Researcher: The target is a Tc1-like transposase DDE domain-containing protein, with this sequence: MEAVLDTYALPYDACRPVICFDEKSYQMLDHVRDPLPPVPGHPARVDHEYKRCGTVNFFVAFEPLMGQRTVTVTERRGNAEFAAQLQALDVRYAAADRIVLVLDQLSTHSPAALYQHLPAEEARRLSRRFEWVHTPKHASWLNMAELEWSVLQRQCLGQRLASVDAVEAELLAWETDRNARSVRANWQFSISAARDKLKRHYRCDE

The starting design is a 77-residue minibinder: YNVTPNDAVLINMFFGFFEEEEGKSAEEKADILKEFGAYDKLMELMAKYPNEVFKEMWRDLFGEDSDELSSFLSEYR

Structure prediction before any mutation:
Amino acid sequence: MEAVLDTYALPYDACRPVICFDEKSYQMLDHVRDPLPPVPGHPARVDHEYKRCGTVNFFVAFEPLMGQRTVTVTERRGNAEFAAQLQALDVRYAAADRIVLVLDQLSTHSPAALYQHLPAEEARRLSRRFEWVHTPKHASWLNMAELEWSVLQRQCLGQRLASVDAVEAELLAWETDRNARSVRANWQFSISAARDKLKRHYRCDE
Amino acid sequence: YNVTPNDAVLINMFFGFFEEEEGKSAEEKADILKEFGAYDKLMELMAKYPNEVFKEMWRDLFGEDSDELSSFLSEYR
């Protein structure tokens, strides 16, 4: 509990960005076509039936202090998909010395998942990039990726989406809009000034 | 209002709490926050910022007002 609160209270540090990370399943649904209007002797059925069109998984990565999020859609969420997400974070935050990762205690959420999917040398390199901050059981609200998921559901997934392509298109539009709004916030300007100060005199690699 | 980036992060975290614990009384919510050791942090934030800041931030995040947030802010200020 206190470790998560302490993590969020730390001032912005471009050398140690805080990334909230989570994964969720989404059931794709399609409308069942309404029956034809009644013909003599056959009353129409009136119900709202939905056909399941399979599931997809979302990975949410959210940097709260910069107001930047990334949502990735996959058809699976095993060790390979988790490793790919951490590799993407490694690239995105290449300038940072450490990436502070806030996530739940799911069994795949550990360095062991990297070793099970990546060559040992790459798994070791990648695991050293992360500081692992696990949320307590039954306190999912401490992971701000959960809040981002709630907002995404309200704003993006309120309509029924029946295909992976449709889901990805809606997510890209949602992600782009929210990231742009966070870029215009006053605190983005303040964070940029802090980042420049650190780069001038206290580089992350020292 | 000039909410610091860290305070904005913490306020949004507490909004997640209010969403998850929707339907509980203000006293029940306060007791849960005390159990997690988060109550004092929320009180610190409420002392720094007027209720309208929290209400506006909630509206920006969810697109609607929250009666439960408004009631909690009023009762525990």

Where does it sit?

Modeller: The structures and binding effects are all computed predictions, not measurements. The binder's first helix lies across a hydrophobic target patch including L5, Y8, L65, W141 and M144. Its second helix also reaches target W141, and its fourth meets target L147, V151 and R154.

Researcher: Binder E19, in helix 1, hydrogen-bonds to target S150 and forms a salt bridge with R154. What does E19D do?

Modeller: Predicted binding is essentially unchanged. Aspartate keeps both interactions, so the shorter acid apparently reaches far enough. E19 stays.

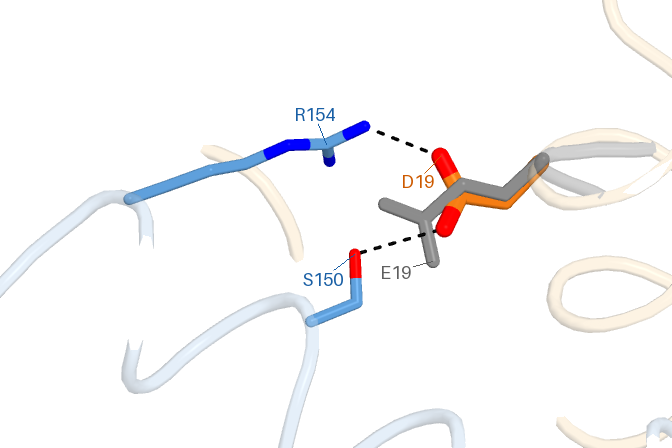
E19D beside target S150 and R154, with the old side chain overlaid in gray, the new one orange and target residues blue. These views use one predicted model apiece and draw its polar contacts as dashes; the text counts only contacts that most of the models share.

Researcher: L33, in binder helix 2, grazes target W141. What about L33E?

Modeller: Predicted binding is greatly reduced, and the candidate has no reliable placement on the target. A charge probably suits neither the tryptophan's surroundings nor the binder's own packing.

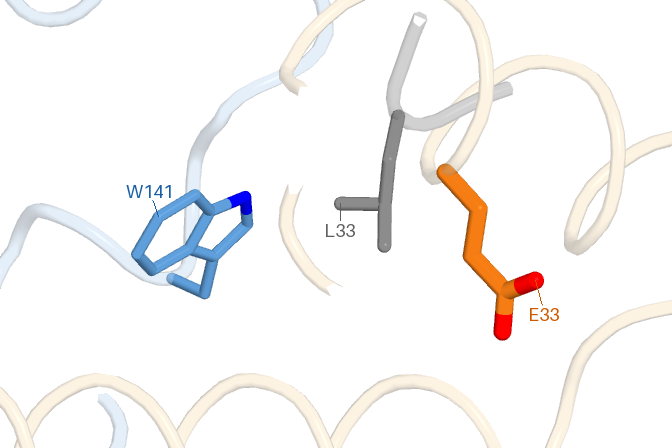
L33E with target W141.

Researcher: And P5Y, where the helix 1 proline lightly contacts target L65 and W187?

Modeller: It is predicted to bind far worse, with no dependable bound arrangement. The ring may be too bulky here, or proline may help shape the start of the helix.

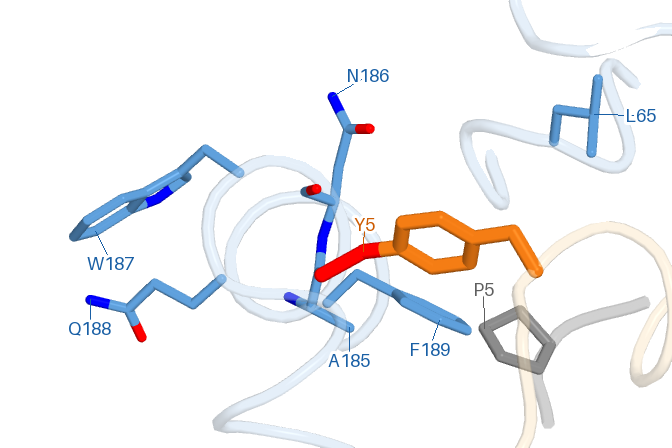
P5Y with target L65, W187 and F189.

Researcher: Binder F62, in helix 4, rests against target L147 and R154. How does F62H fare?

Modeller: It is expected to reduce affinity sharply. Histidine only brushes R154, the binder shifts, and its E20 loses contact with target W141. The smaller, more polar ring probably covers L147 poorly.

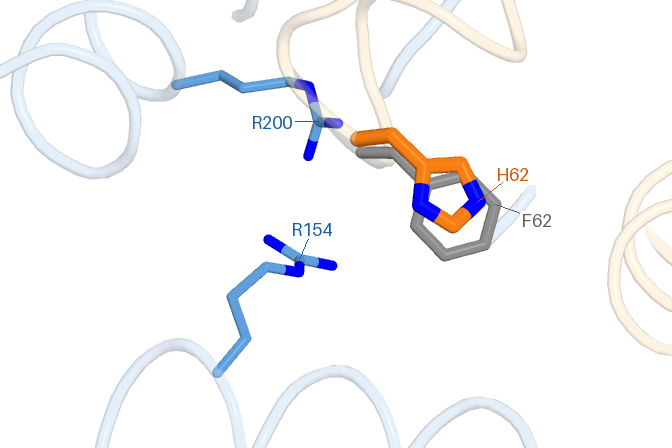
F62H near target R154 and R200, with the old binder overlaid on the new pose.

Researcher: G16, in helix 1, has slight contact with target W141 and L147. What happens with G16I?

Modeller: This candidate is far inferior by the score. Isoleucine packs against target W141, M144, E146 and L147, but binder M13 loses M144, while binder E20 loses its bond to the W141 backbone and sits near the like-charged E146. The added bulk seems to disturb its neighbours.

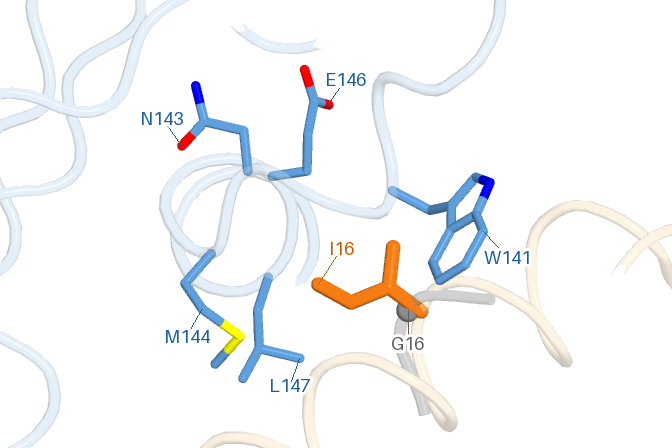
G16I among target W141, M144, E146 and L147.

Researcher: What about L61A? That helix 4 leucine lies against target L147 and V151.

Modeller: Predicted binding is reduced. Alanine only skims target V151, Q155 and W187, and is probably too short to fill the leucine's space.

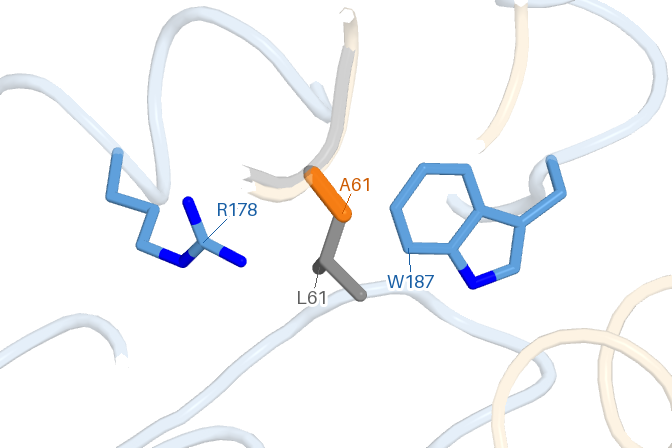
L61A near target R178 and W187, with the old binder overlaid on the new pose.

Researcher: Back at binder P5, with its light contact to target L65 and W187, what does P5W do?

Modeller: It is predicted to weaken binding greatly, and no convincing pose emerges. As with tyrosine, either crowding or the loss of proline's backbone constraint could be responsible.

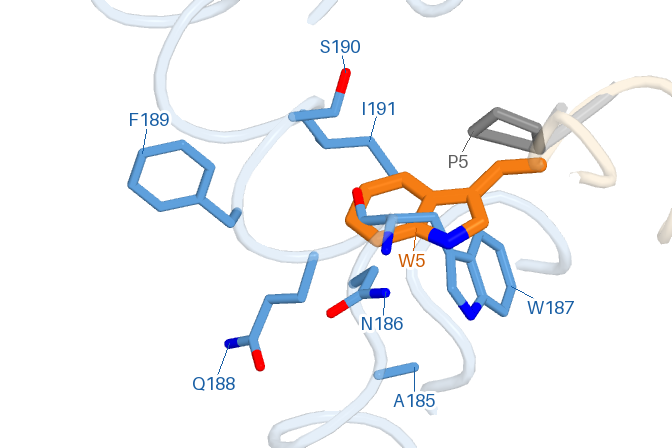
P5W laid onto the earlier pose, beside target residues A185 through I191.

Researcher: N12, in helix 1, just reaches target M144 and L147. How about N12Y?

Modeller: The candidate is predicted to bind worse. Tyrosine meets target L147 and W187 and hydrogen-bonds to S190, but the binder moves and its M13 loses target M144. Accommodating the ring may cost more than its contacts return.

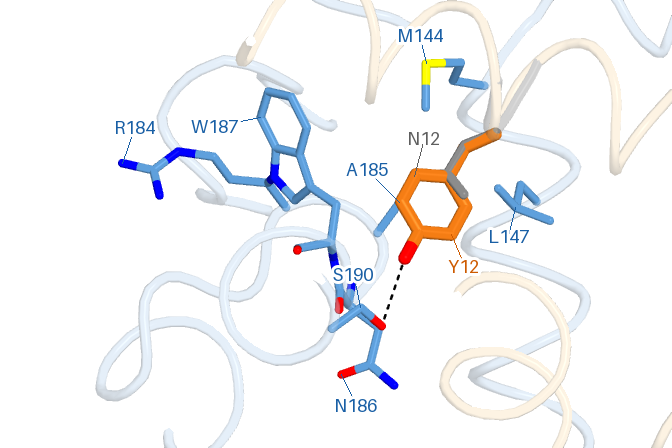
N12Y near target M144, L147, W187 and S190, with the old binder overlaid on the new pose.

Researcher: Binder E20, in helix 1, leans on target W141 and hydrogen-bonds to its backbone and to S140. What does E20A do?

Modeller: Predicted binding is improved, and this becomes the working design. Alanine loses those bonds and only grazes W141, so the contacts don't explain the gain. Possibly the bonds fail to repay the cost of stripping water from glutamate.

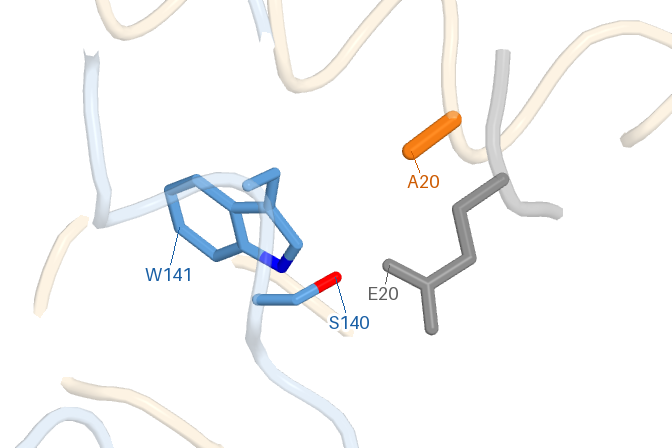
E20A with target S140 and W141.

Researcher: And L61N, replacing the binder leucine that contacts target L147 and V151?

Modeller: Against the new working design, predicted binding is greatly reduced. The pose moves, with N61 hydrogen-bonding to target R178 and, through its own backbone, to Q155 and R178. Together with L61A, this suggests the site needs hydrophobic bulk that polar bonds don't replace.

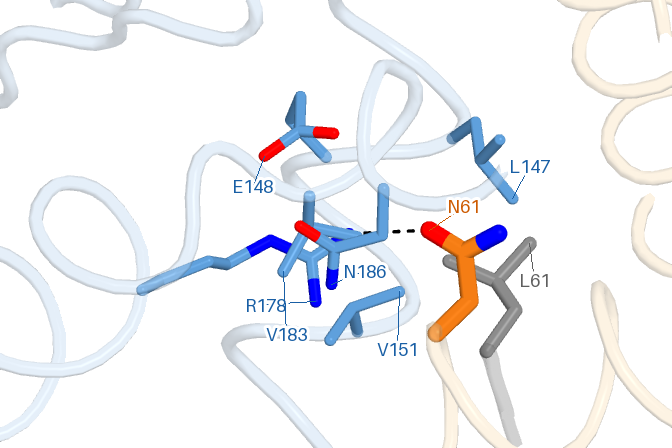
L61N with target L147, V151 and R178.

Researcher: N2, in a binder loop, brushes target F189 and S190. What about N2D?

Modeller: Expected affinity is about the same, so N2 stays. Aspartate makes no lasting target contact, although binder A8 gains packing against target W187. Position 2 appears peripheral.

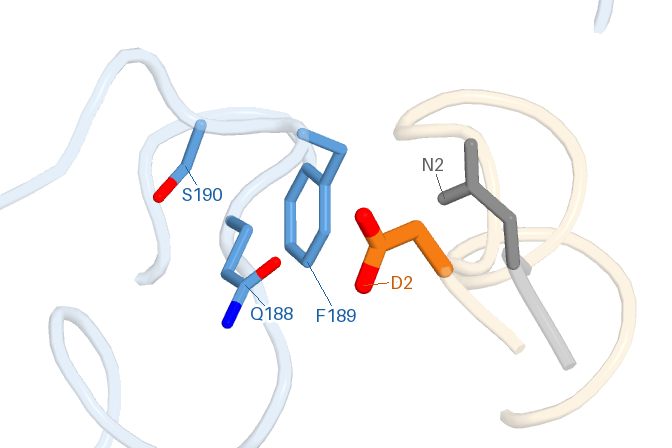
N2D with target Q188, F189 and S190.

Researcher: How does F62I fare, given the phenylalanine's packing against target L147 and R154?

Modeller: It is inferior by the score. Isoleucine makes only glancing contact with target L147, V151, R154 and Q155, and binder L61 loses V151. Taken with F62H, this suggests that both phenylalanine's shape and its hydrophobicity matter.

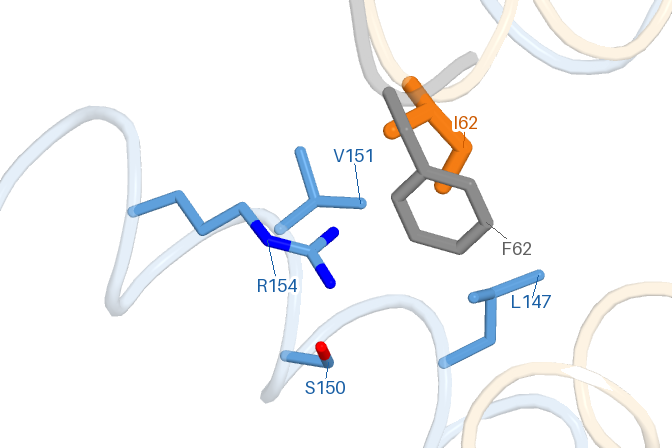
F62I with target L147, S150, V151 and R154.

Researcher: V9, in helix 1, nestles among target Y8, P64, L65 and M144. What happens with V9D?

Modeller: The change is expected to reduce affinity greatly, and the binder can no longer be placed with confidence. Burying a carboxylate in this nonpolar pocket is the likely cost.

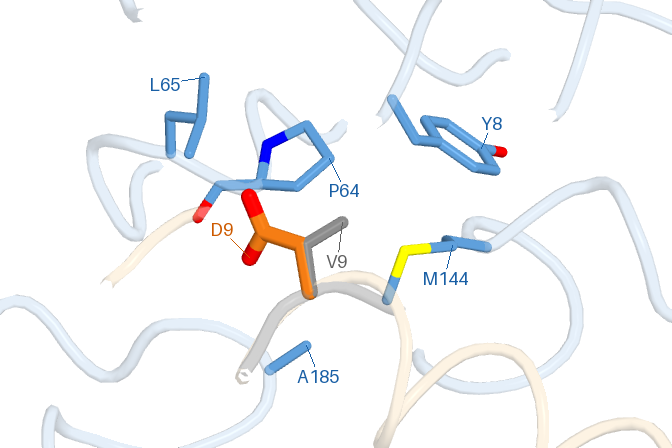
V9D laid onto the earlier pose, among target Y8, P64, L65 and M144.

Researcher: F17, also in helix 1, sits against target W141. And F17A?

Modeller: It is predicted to bind much worse. Alanine still contacts W141, so contact alone doesn't explain this. A methyl group presumably covers much less of the tryptophan than a phenyl ring does.

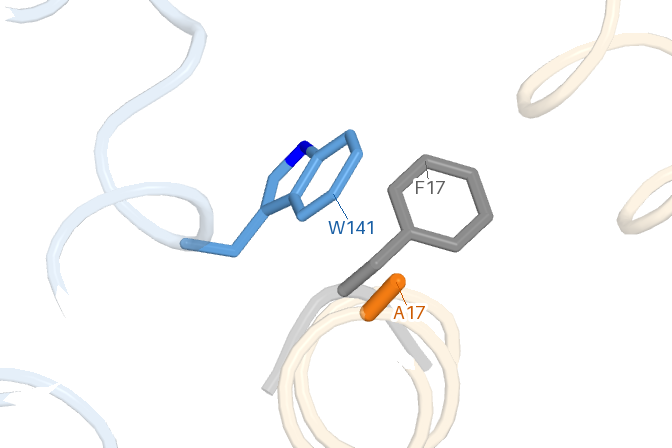
F17A with target W141.

Researcher: Binder L10, in helix 1, rests on target Y8. What does L10F do?

Modeller: It is predicted to strengthen binding and joins E20A in the working design. Phenylalanine keeps target Y8 and also reaches L5 and A9, probably covering more of that helix's hydrophobic face.

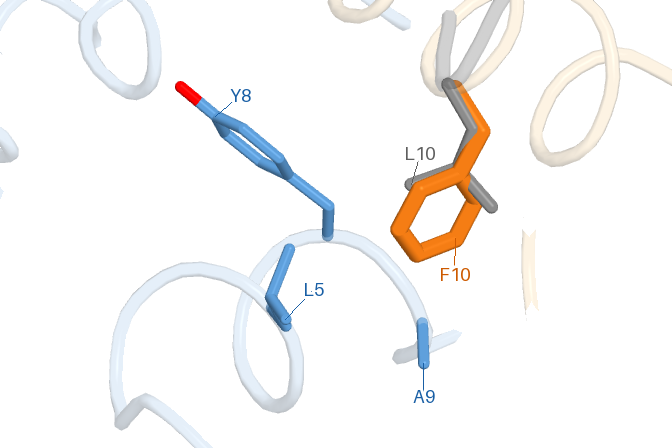
L10F with target L5, Y8 and A9.

Researcher: Where does that leave the design?

Modeller: The best overall is E20A/L10F, with a confidently modelled interface and much better predicted binding than the start: YNVTPNDAVFINMFFGFFEAEEGKSAEEKADILKEFGAYDKLMELMAKYPNEVFKEMWRDLFGEDSDELSSFLSEYR

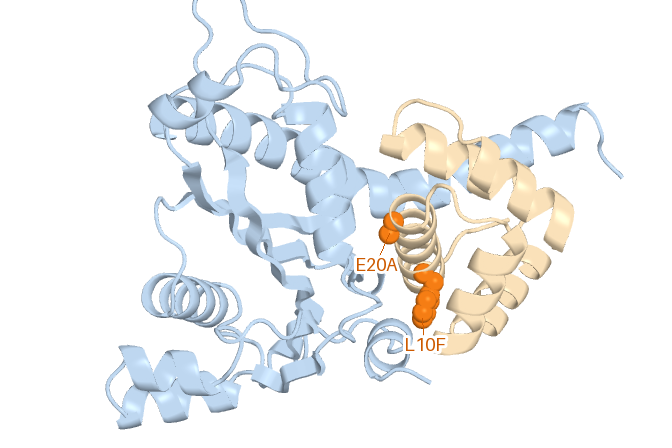
The final complex, with the target pale blue, the binder pale orange and the E20A/L10F side chains as orange spheres.

Researcher: What does this target want from a binder?

Modeller: The predictions favor a closely fitted hydrophobic face. On binder helix 1, that means nonpolar V9 in the pocket by target Y8, P64 and L65, phenylalanine at 10 over target L5, Y8 and A9, and aromatic F17 against target W141. On helix 4, they favor leucine at 61 and phenylalanine at 62, together covering target L147, V151 and R154.

Binder M13 and F36 add packing around target W141, and binder N6 hydrogen-bonds to the target backbone at Y8 through L10, though no candidate tests these positions. Binder acids at 19 and 64 pair with target R154, with either glutamate or aspartate serving at 19.

The predictions also favor small residues in places: glycine over isoleucine at binder position 16, and alanine over glutamate at 20. They disfavor acids at 9 and 33, large aromatics at 5, tyrosine at 12, and smaller or more polar replacements at 17, 61 and 62. Extra contacts that displace the existing packing are best avoided.